Interviewer: The target is a DUF1203 domain-containing protein: MTTYPTHTARTTYTARPIGPSALKELRDTDDAGRPRVPFTDDEGGAPLRCCLRRSEPGEHIVLVSYAPLRRWAAETGAEPGAYDERGPVFIHAAECEGPAGDGHPFTGAHRTVRRYSADGRILGGRLVEVPDAAAADQAFDEAFAEAFGDPETRLVHVRAVEYGCFLYEVRRP

The starting design is an 82-residue minibinder: GETLFDYLKKVFPPEEMEKLKKLLREKLKKSPIFKKMAERMDEEVLFELIAEQYVNQAFTNLELAGEDPKNPEKIREIIKNQ

In silico complex, binder last:
Amino acid sequence: MTTYPTHTARTTYTARPIGPSALKELRDTDDAGRPRVPFTDDEGGAPLRCCLRRSEPGEHIVLVSYAPLRRWAAETGAEPGAYDERGPVFIHAAECEGPAGDGHPFTGAHRTVRRYSADGRILGGRLVEVPDAAAADQAFDEAFAEAFGDPETRLVHVRAVEYGCFLYEVRRP
Amino acid sequence: GETLFDYLKKVFPPEEMEKLKKLLREKLKKSPIFKKMAERMDEEVLFELIAEQYVNQAFTNLELAGEDPKNPEKIREIIKNQ
């Protein structure tokens, strides 16, 4: 007698780190055209966009300019439009293993969820209260389901509220 | 194409652009994460990157509310309240 595993039928929204080829480029010359100098992060706690976790004290990291919408638009043939921007992000200085798991990162804070169409136009943005880790995945899944409930939404950015810094993207599943 | 921040640099009178920059610098001086980044990136370069993100966020809010995002007083008000 053959048994099948029980599936929970749900849409999975994946927090995407900065990809390996973009990371290789950024470690050489960032999106503002500048080489950047790696350093040892004695304090730790820097939000790393290569692996979607905070740095540990003593890790070797670098601060780079990154243009997430421009890079996505180049991949997809879209035009980034007026809301294109570069912004500062921390990444590991060397290749790392990427995200450790499939949970949503950078929880326990308010986040901005910003939506873009296939042609790179901004469709909306809203504030999301993300509770502690126990309920964070549900809060994010609900926010992403709402965002992608509009069939025009192709891309979502999750950003810090205070200064608008880019954290990660989610693409339509 | 031309970013929204590039557009503002063209249409704002220089005095208004300086007032906007001053307001944003005052907010950033209080930020621990900005201080950490400024140890590793030239402060003026970092400021320009952050200003670009702020302006985009402010314009997003104004455009979605149906308001004219090209009014300097509205942009300053949004930045103050963020």

How does it sit?

Designer: Its fourth helix runs across the target's P88, Y163 and E85, reaching I122 and G124. The third helix covers the target's F39, L63 and F90, and the first meets A82 and Y83. All structures and outcomes here come from prediction, with no binding measured.

Interviewer: Could Q to I at position 53 cost the binder some grip?

Designer: Yes, the predicted grip loosens sharply. Q53, in the fourth helix, lies against the target's G87 and G164, and isoleucine leaves no reliable pose. Glycines expose backbone, which probably suits a polar amide better than a branched hydrocarbon.

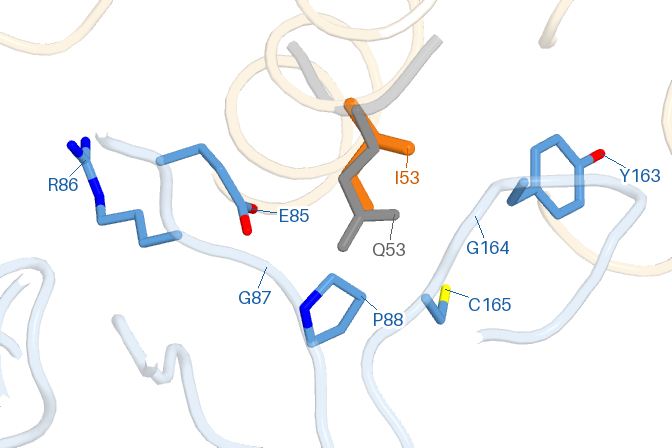
Q to I at position 53 near the target's G87, P88 and G164, with the old side chain gray, the new orange and target residues blue. Here and below, any dashes link polar atoms that lie close in one sampled model; some don't hold up in repeat predictions, and the text doesn't count them.

Interviewer: Does E to L at position 63 compromise binding against the baseline, our best design so far?

Designer: Yes, it is predicted to. The binder's E63 hydrogen-bonds to the target's Y83, whereas leucine can only rest against it. The pose shifts, and the binder's L4 loses Y83, so that bond may help position the binder.

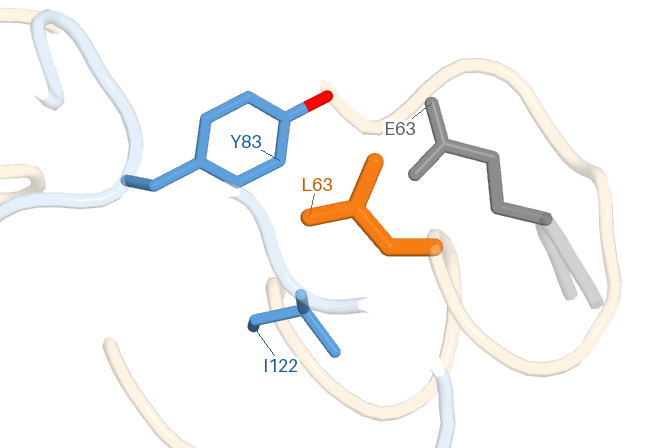
E to L at position 63, with the target's Y83 and I122.

Interviewer: Imagine only L to M at position 64. How would affinity compare?

Designer: Predicted affinity is roughly unchanged. This fourth-helix position trades the target's G124 for neighboring G125, one hydrophobic side chain apparently standing in for another. Leucine stays.

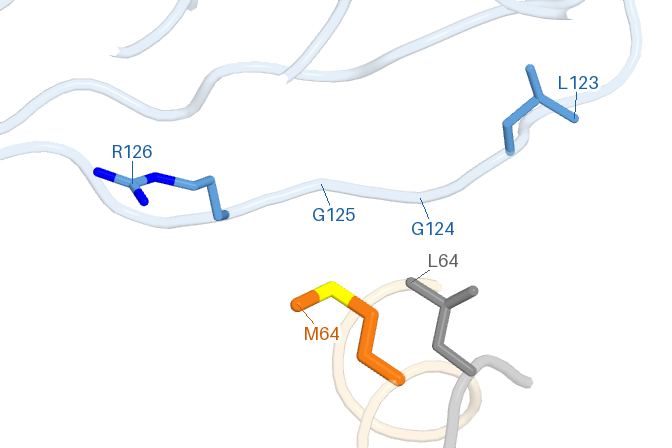
L to M at position 64, with the target's G124 and G125.

Interviewer: Could the next step, L to F at position 4, loosen the grip?

Designer: Yes, the modelled grip loosens. L4, in the first helix, nestles against the target's A82 and Y83, with a backbone hydrogen bond to A82. Phenylalanine loses that bond and only grazes A82 and D84, suggesting the ring is too bulky.

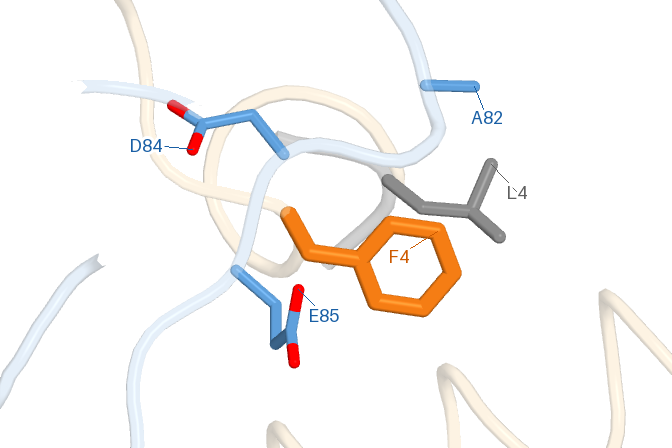
L to F at position 4, with the old binder overlaid on the new pose, near the target's A82 and D84.

Interviewer: Does S to I at position 31 compromise binding?

Designer: No, it matches the baseline in prediction. This loop serine touches and hydrogen-bonds to the target's Y163. Isoleucine keeps only the nonpolar contact, so the bond seems dispensable. The replacement is not kept.

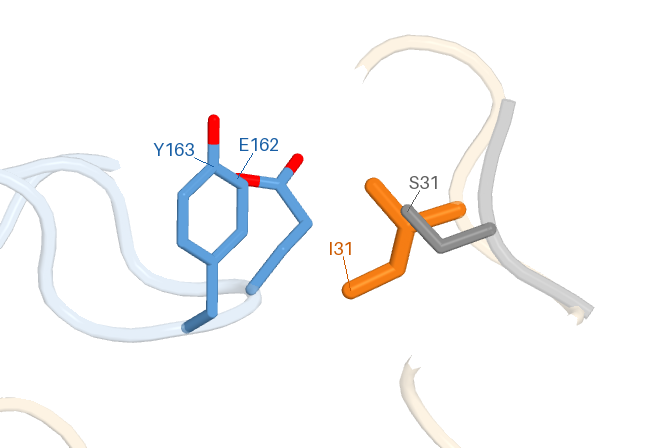
S to I at position 31, beside the target's Y163.

Interviewer: Suppose the sole difference is I to Y at position 50. What happens to affinity?

Designer: Predicted affinity is much higher, and this becomes the baseline. In the fourth helix, isoleucine contacts the target's P88 and Y163, while tyrosine contacts P88 and L63. Aromatic rings pack well on proline, and the larger side chain plausibly fills this hydrophobic patch better.

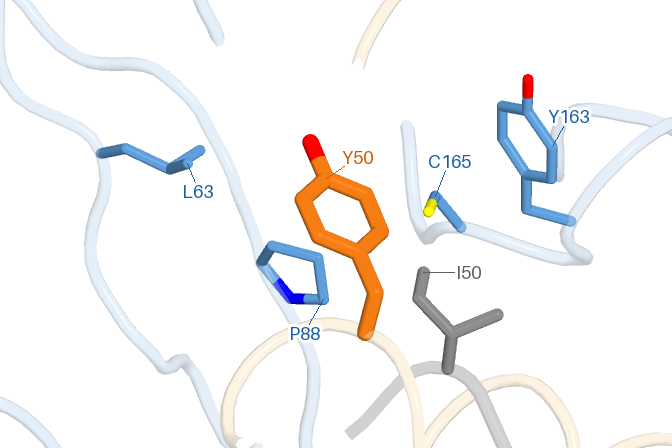
I to Y at position 50, among the target's L63, P88 and Y163.

Interviewer: Could E to P at position 48 cost some grip?

Designer: Yes, the computed grip weakens. Both residues only brush the target's R34, so direct contact explains little. Proline lacks the backbone hydrogen a helix needs and may distort the fourth helix.

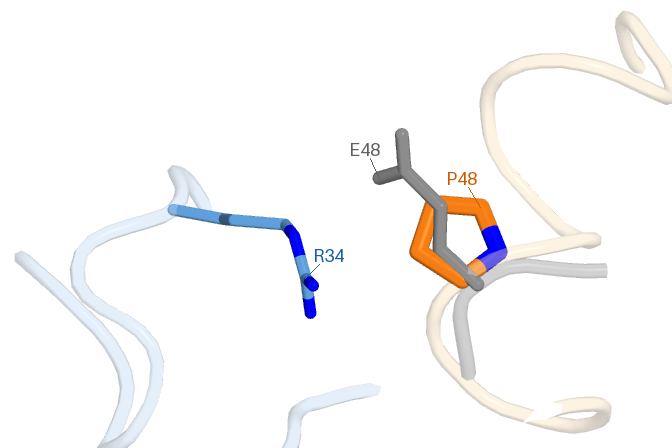
E to P at position 48, near the target's R34.

Interviewer: Does E to D at position 52 compromise binding?

Designer: No, it is a predicted improvement and joins the baseline. E52 forms a salt bridge with the target's R86, while the shorter aspartate keeps the charge but hardly reaches it. The contacts don't explain this gain.

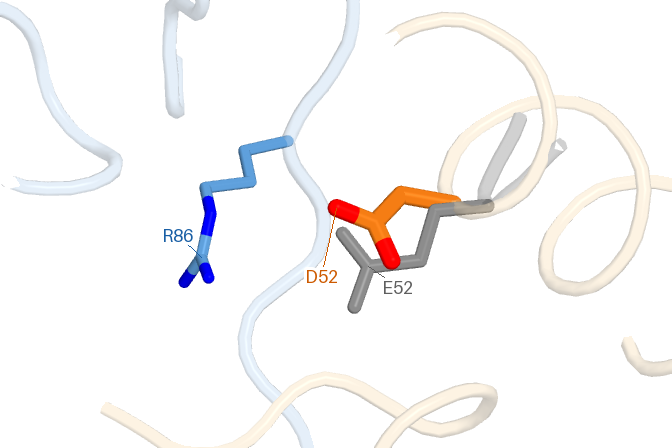
E to D at position 52, facing the target's R86.

Interviewer: Picture Y to I at position 50 on that baseline. How does affinity compare?

Designer: It is predicted to be lower. Tyrosine now lies on the target's P88 and C165, and isoleucine returns to P88 and Y163. The ring is again favored, so it stays.

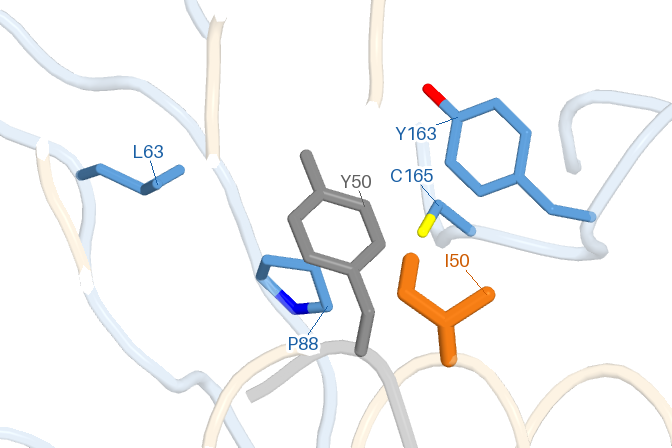
Y to I at position 50, with the target's P88, Y163 and C165.

Interviewer: Could L to D at position 46 loosen the grip?

Designer: Yes, drastically in the prediction. L46, in the fourth helix, only skims the target's L63, yet aspartate leaves no dependable pose. A charge may be costly beside that hydrophobic surface, or leucine may support the binder's own fold.

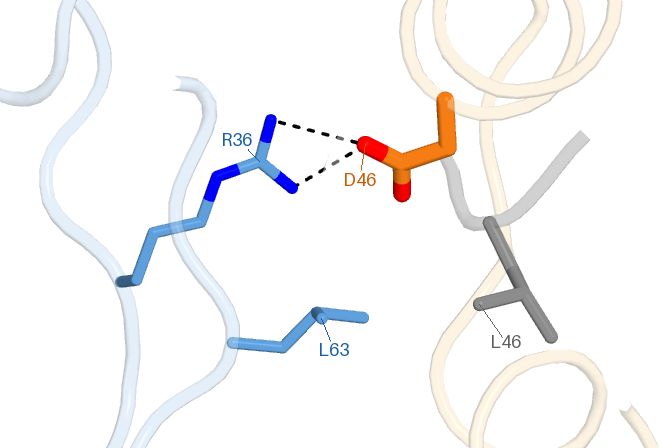
L to D at position 46, near the target's R36 and L63.

Interviewer: Does S to D at position 31 compromise binding?

Designer: Yes, predicted binding suffers badly. Both residues touch the target's Y163, and the binder's L64 loses the target's I122. Since isoleucine was tolerated earlier, the likely problem is charge against the aromatic ring.

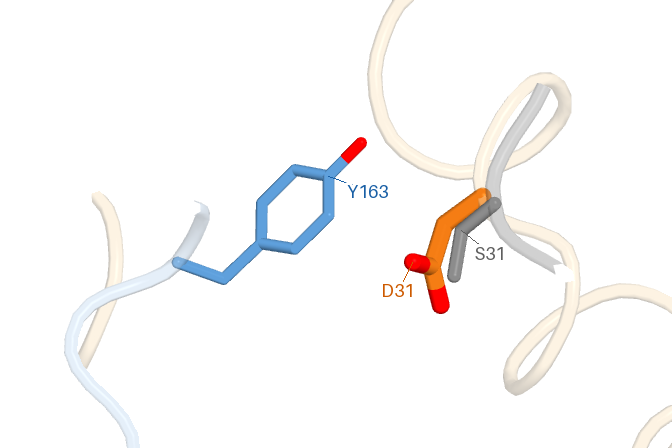
S to D at position 31, against the target's Y163.

Interviewer: Imagine only R to F at position 40. Where does affinity land?

Designer: It is computed to be comparable. Either side chain rests on the target's F39 from the third helix, so a ring seems to add nothing over arginine's long stem. Arginine stays.

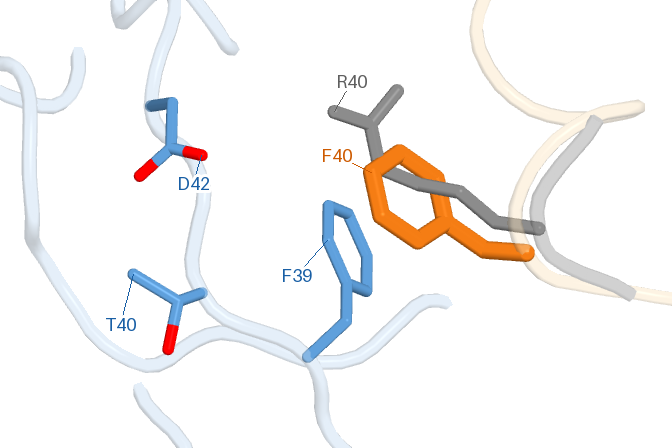
R to F at position 40, beside the target's F39.

Interviewer: Could S to W at position 31 cost some grip?

Designer: Yes, the predicted grip slackens. Tryptophan still touches the target's Y163, but the binder's K36 and M37 lose the target's D41 and L63, respectively. Its bulk may displace the third helix.

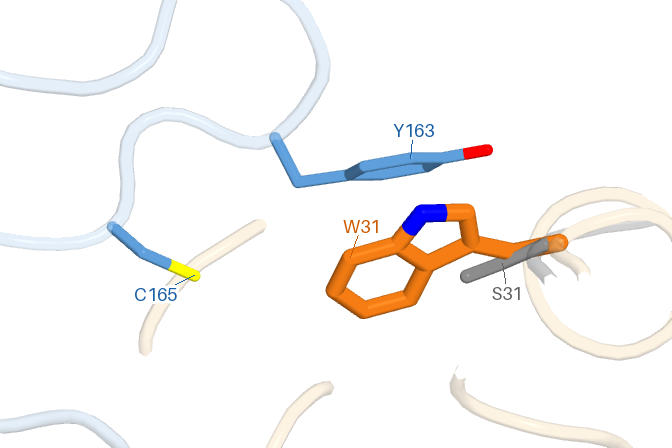
S to W at position 31, with the target's Y163 and C165.

Interviewer: Does K to P at position 36 compromise binding?

Designer: No, the prediction is about level. The third helix gives up a salt bridge to the target's D41, and proline scarcely meets E43. That bridge appears to contribute little, though with no gain, lysine remains.

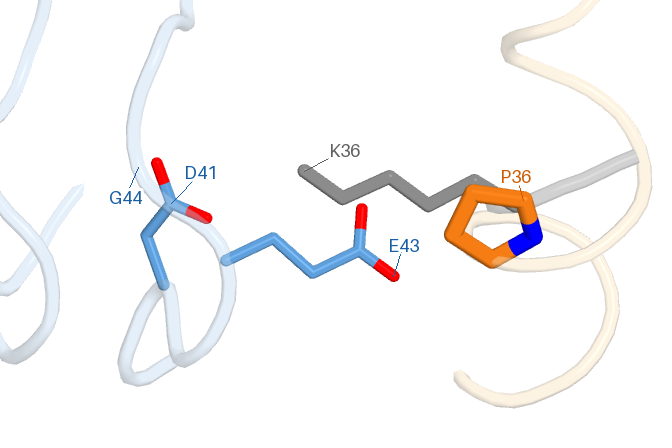
K to P at position 36, near the target's D41 and E43.

Interviewer: Take a step with just L to T at position 4. How does affinity compare?

Designer: Predicted affinity is higher, and threonine is carried forward. It keeps leucine's contact with the target's Y83, while the binder's F59 gains Y83 and its D52 forms a salt bridge with the target's R86. Considering phenylalanine's result, a smaller side chain may let this end settle better.

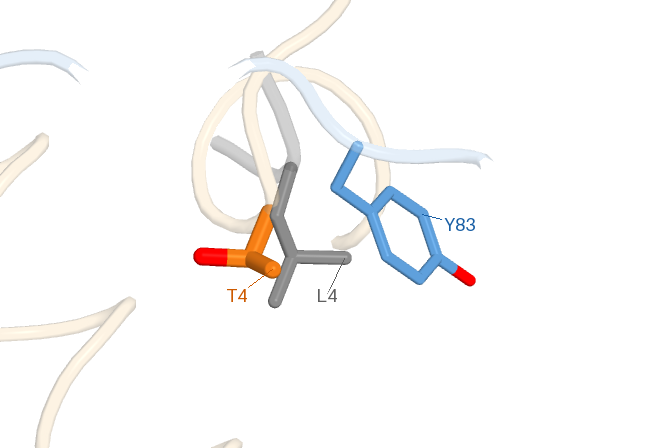
L to T at position 4, against the target's Y83.

Interviewer: On this baseline, could L to M at position 64 cost some grip?

Designer: Yes, here the modelled grip loosens. Both residues contact the target's I122 and G124, but the binder's T4 loses Y83 and its D6 loses a salt bridge to R86. Local contacts don't explain why a previously neutral replacement now hurts.

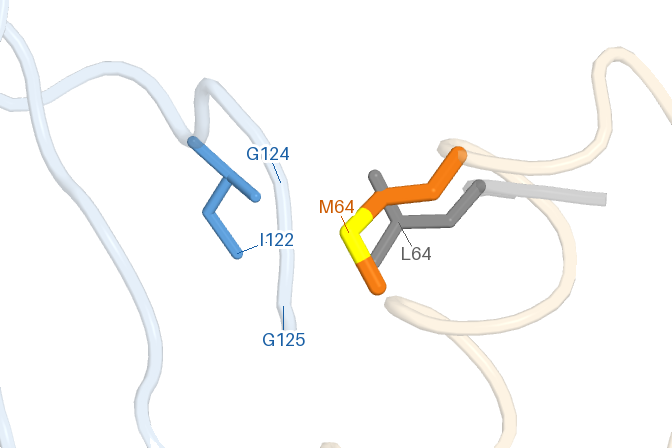
L to M at position 64, with the target's I122 and G124.

Interviewer: Does D to Y at position 52 compromise binding?

Designer: Yes, severely, by prediction. Tyrosine leans on the target's R86 but cannot form aspartate's salt bridge, and the binder's G1 and D6 also lose their bonds to that arginine. A small acid probably suits this cluster better than a large neutral ring.

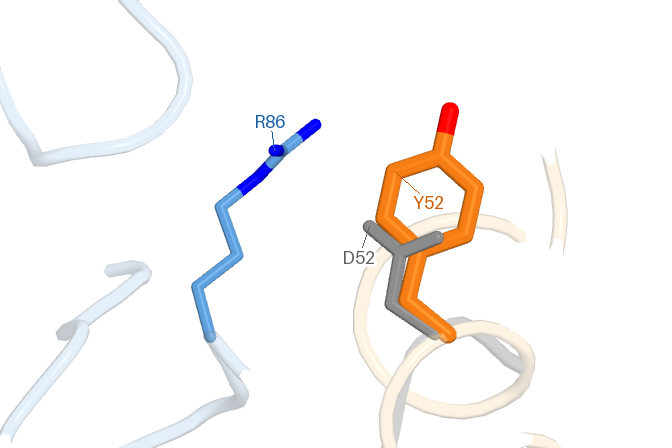
D to Y at position 52, beside the target's R86.

Interviewer: Which design is best overall?

Designer: The one combining I to Y at position 50, E to D at 52 and L to T at 4. It is predicted to bind far better than the start, with a confidently modelled interface: GETTFDYLKKVFPPEEMEKLKKLLREKLKKSPIFKKMAERMDEEVLFELYADQYVNQAFTNLELAGEDPKNPEKIREIIKNQ

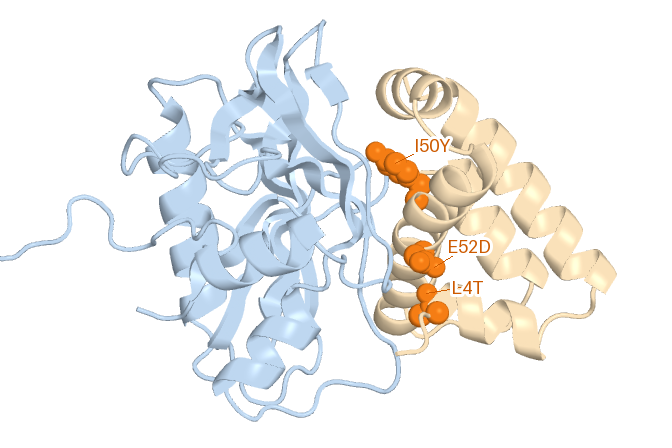
The final complex, with the target pale blue, the binder pale orange and side chains that differ from the start as orange spheres.

Interviewer: What does this target want from a binder?

Designer: The predictions favor a fourth helix with an aromatic at 50 on the target's P88, and glutamine at 53, which in the final model hydrogen-bonds to the target's R159 and G164 backbone. They favor a short acid at 52 by the target's R86, a small residue at 4 on its Y83, and a modest, uncharged one at 31 against its Y163. Leucines at binder positions 46 and 64 and glutamate at 63 are worth keeping, while 36 and 40 look more forgiving.

They disfavor aspartate at 31 or 46, large rings at 4, 31 or 52, proline at 48, and trading the polar side chains at 53 or 63 for branched hydrocarbons.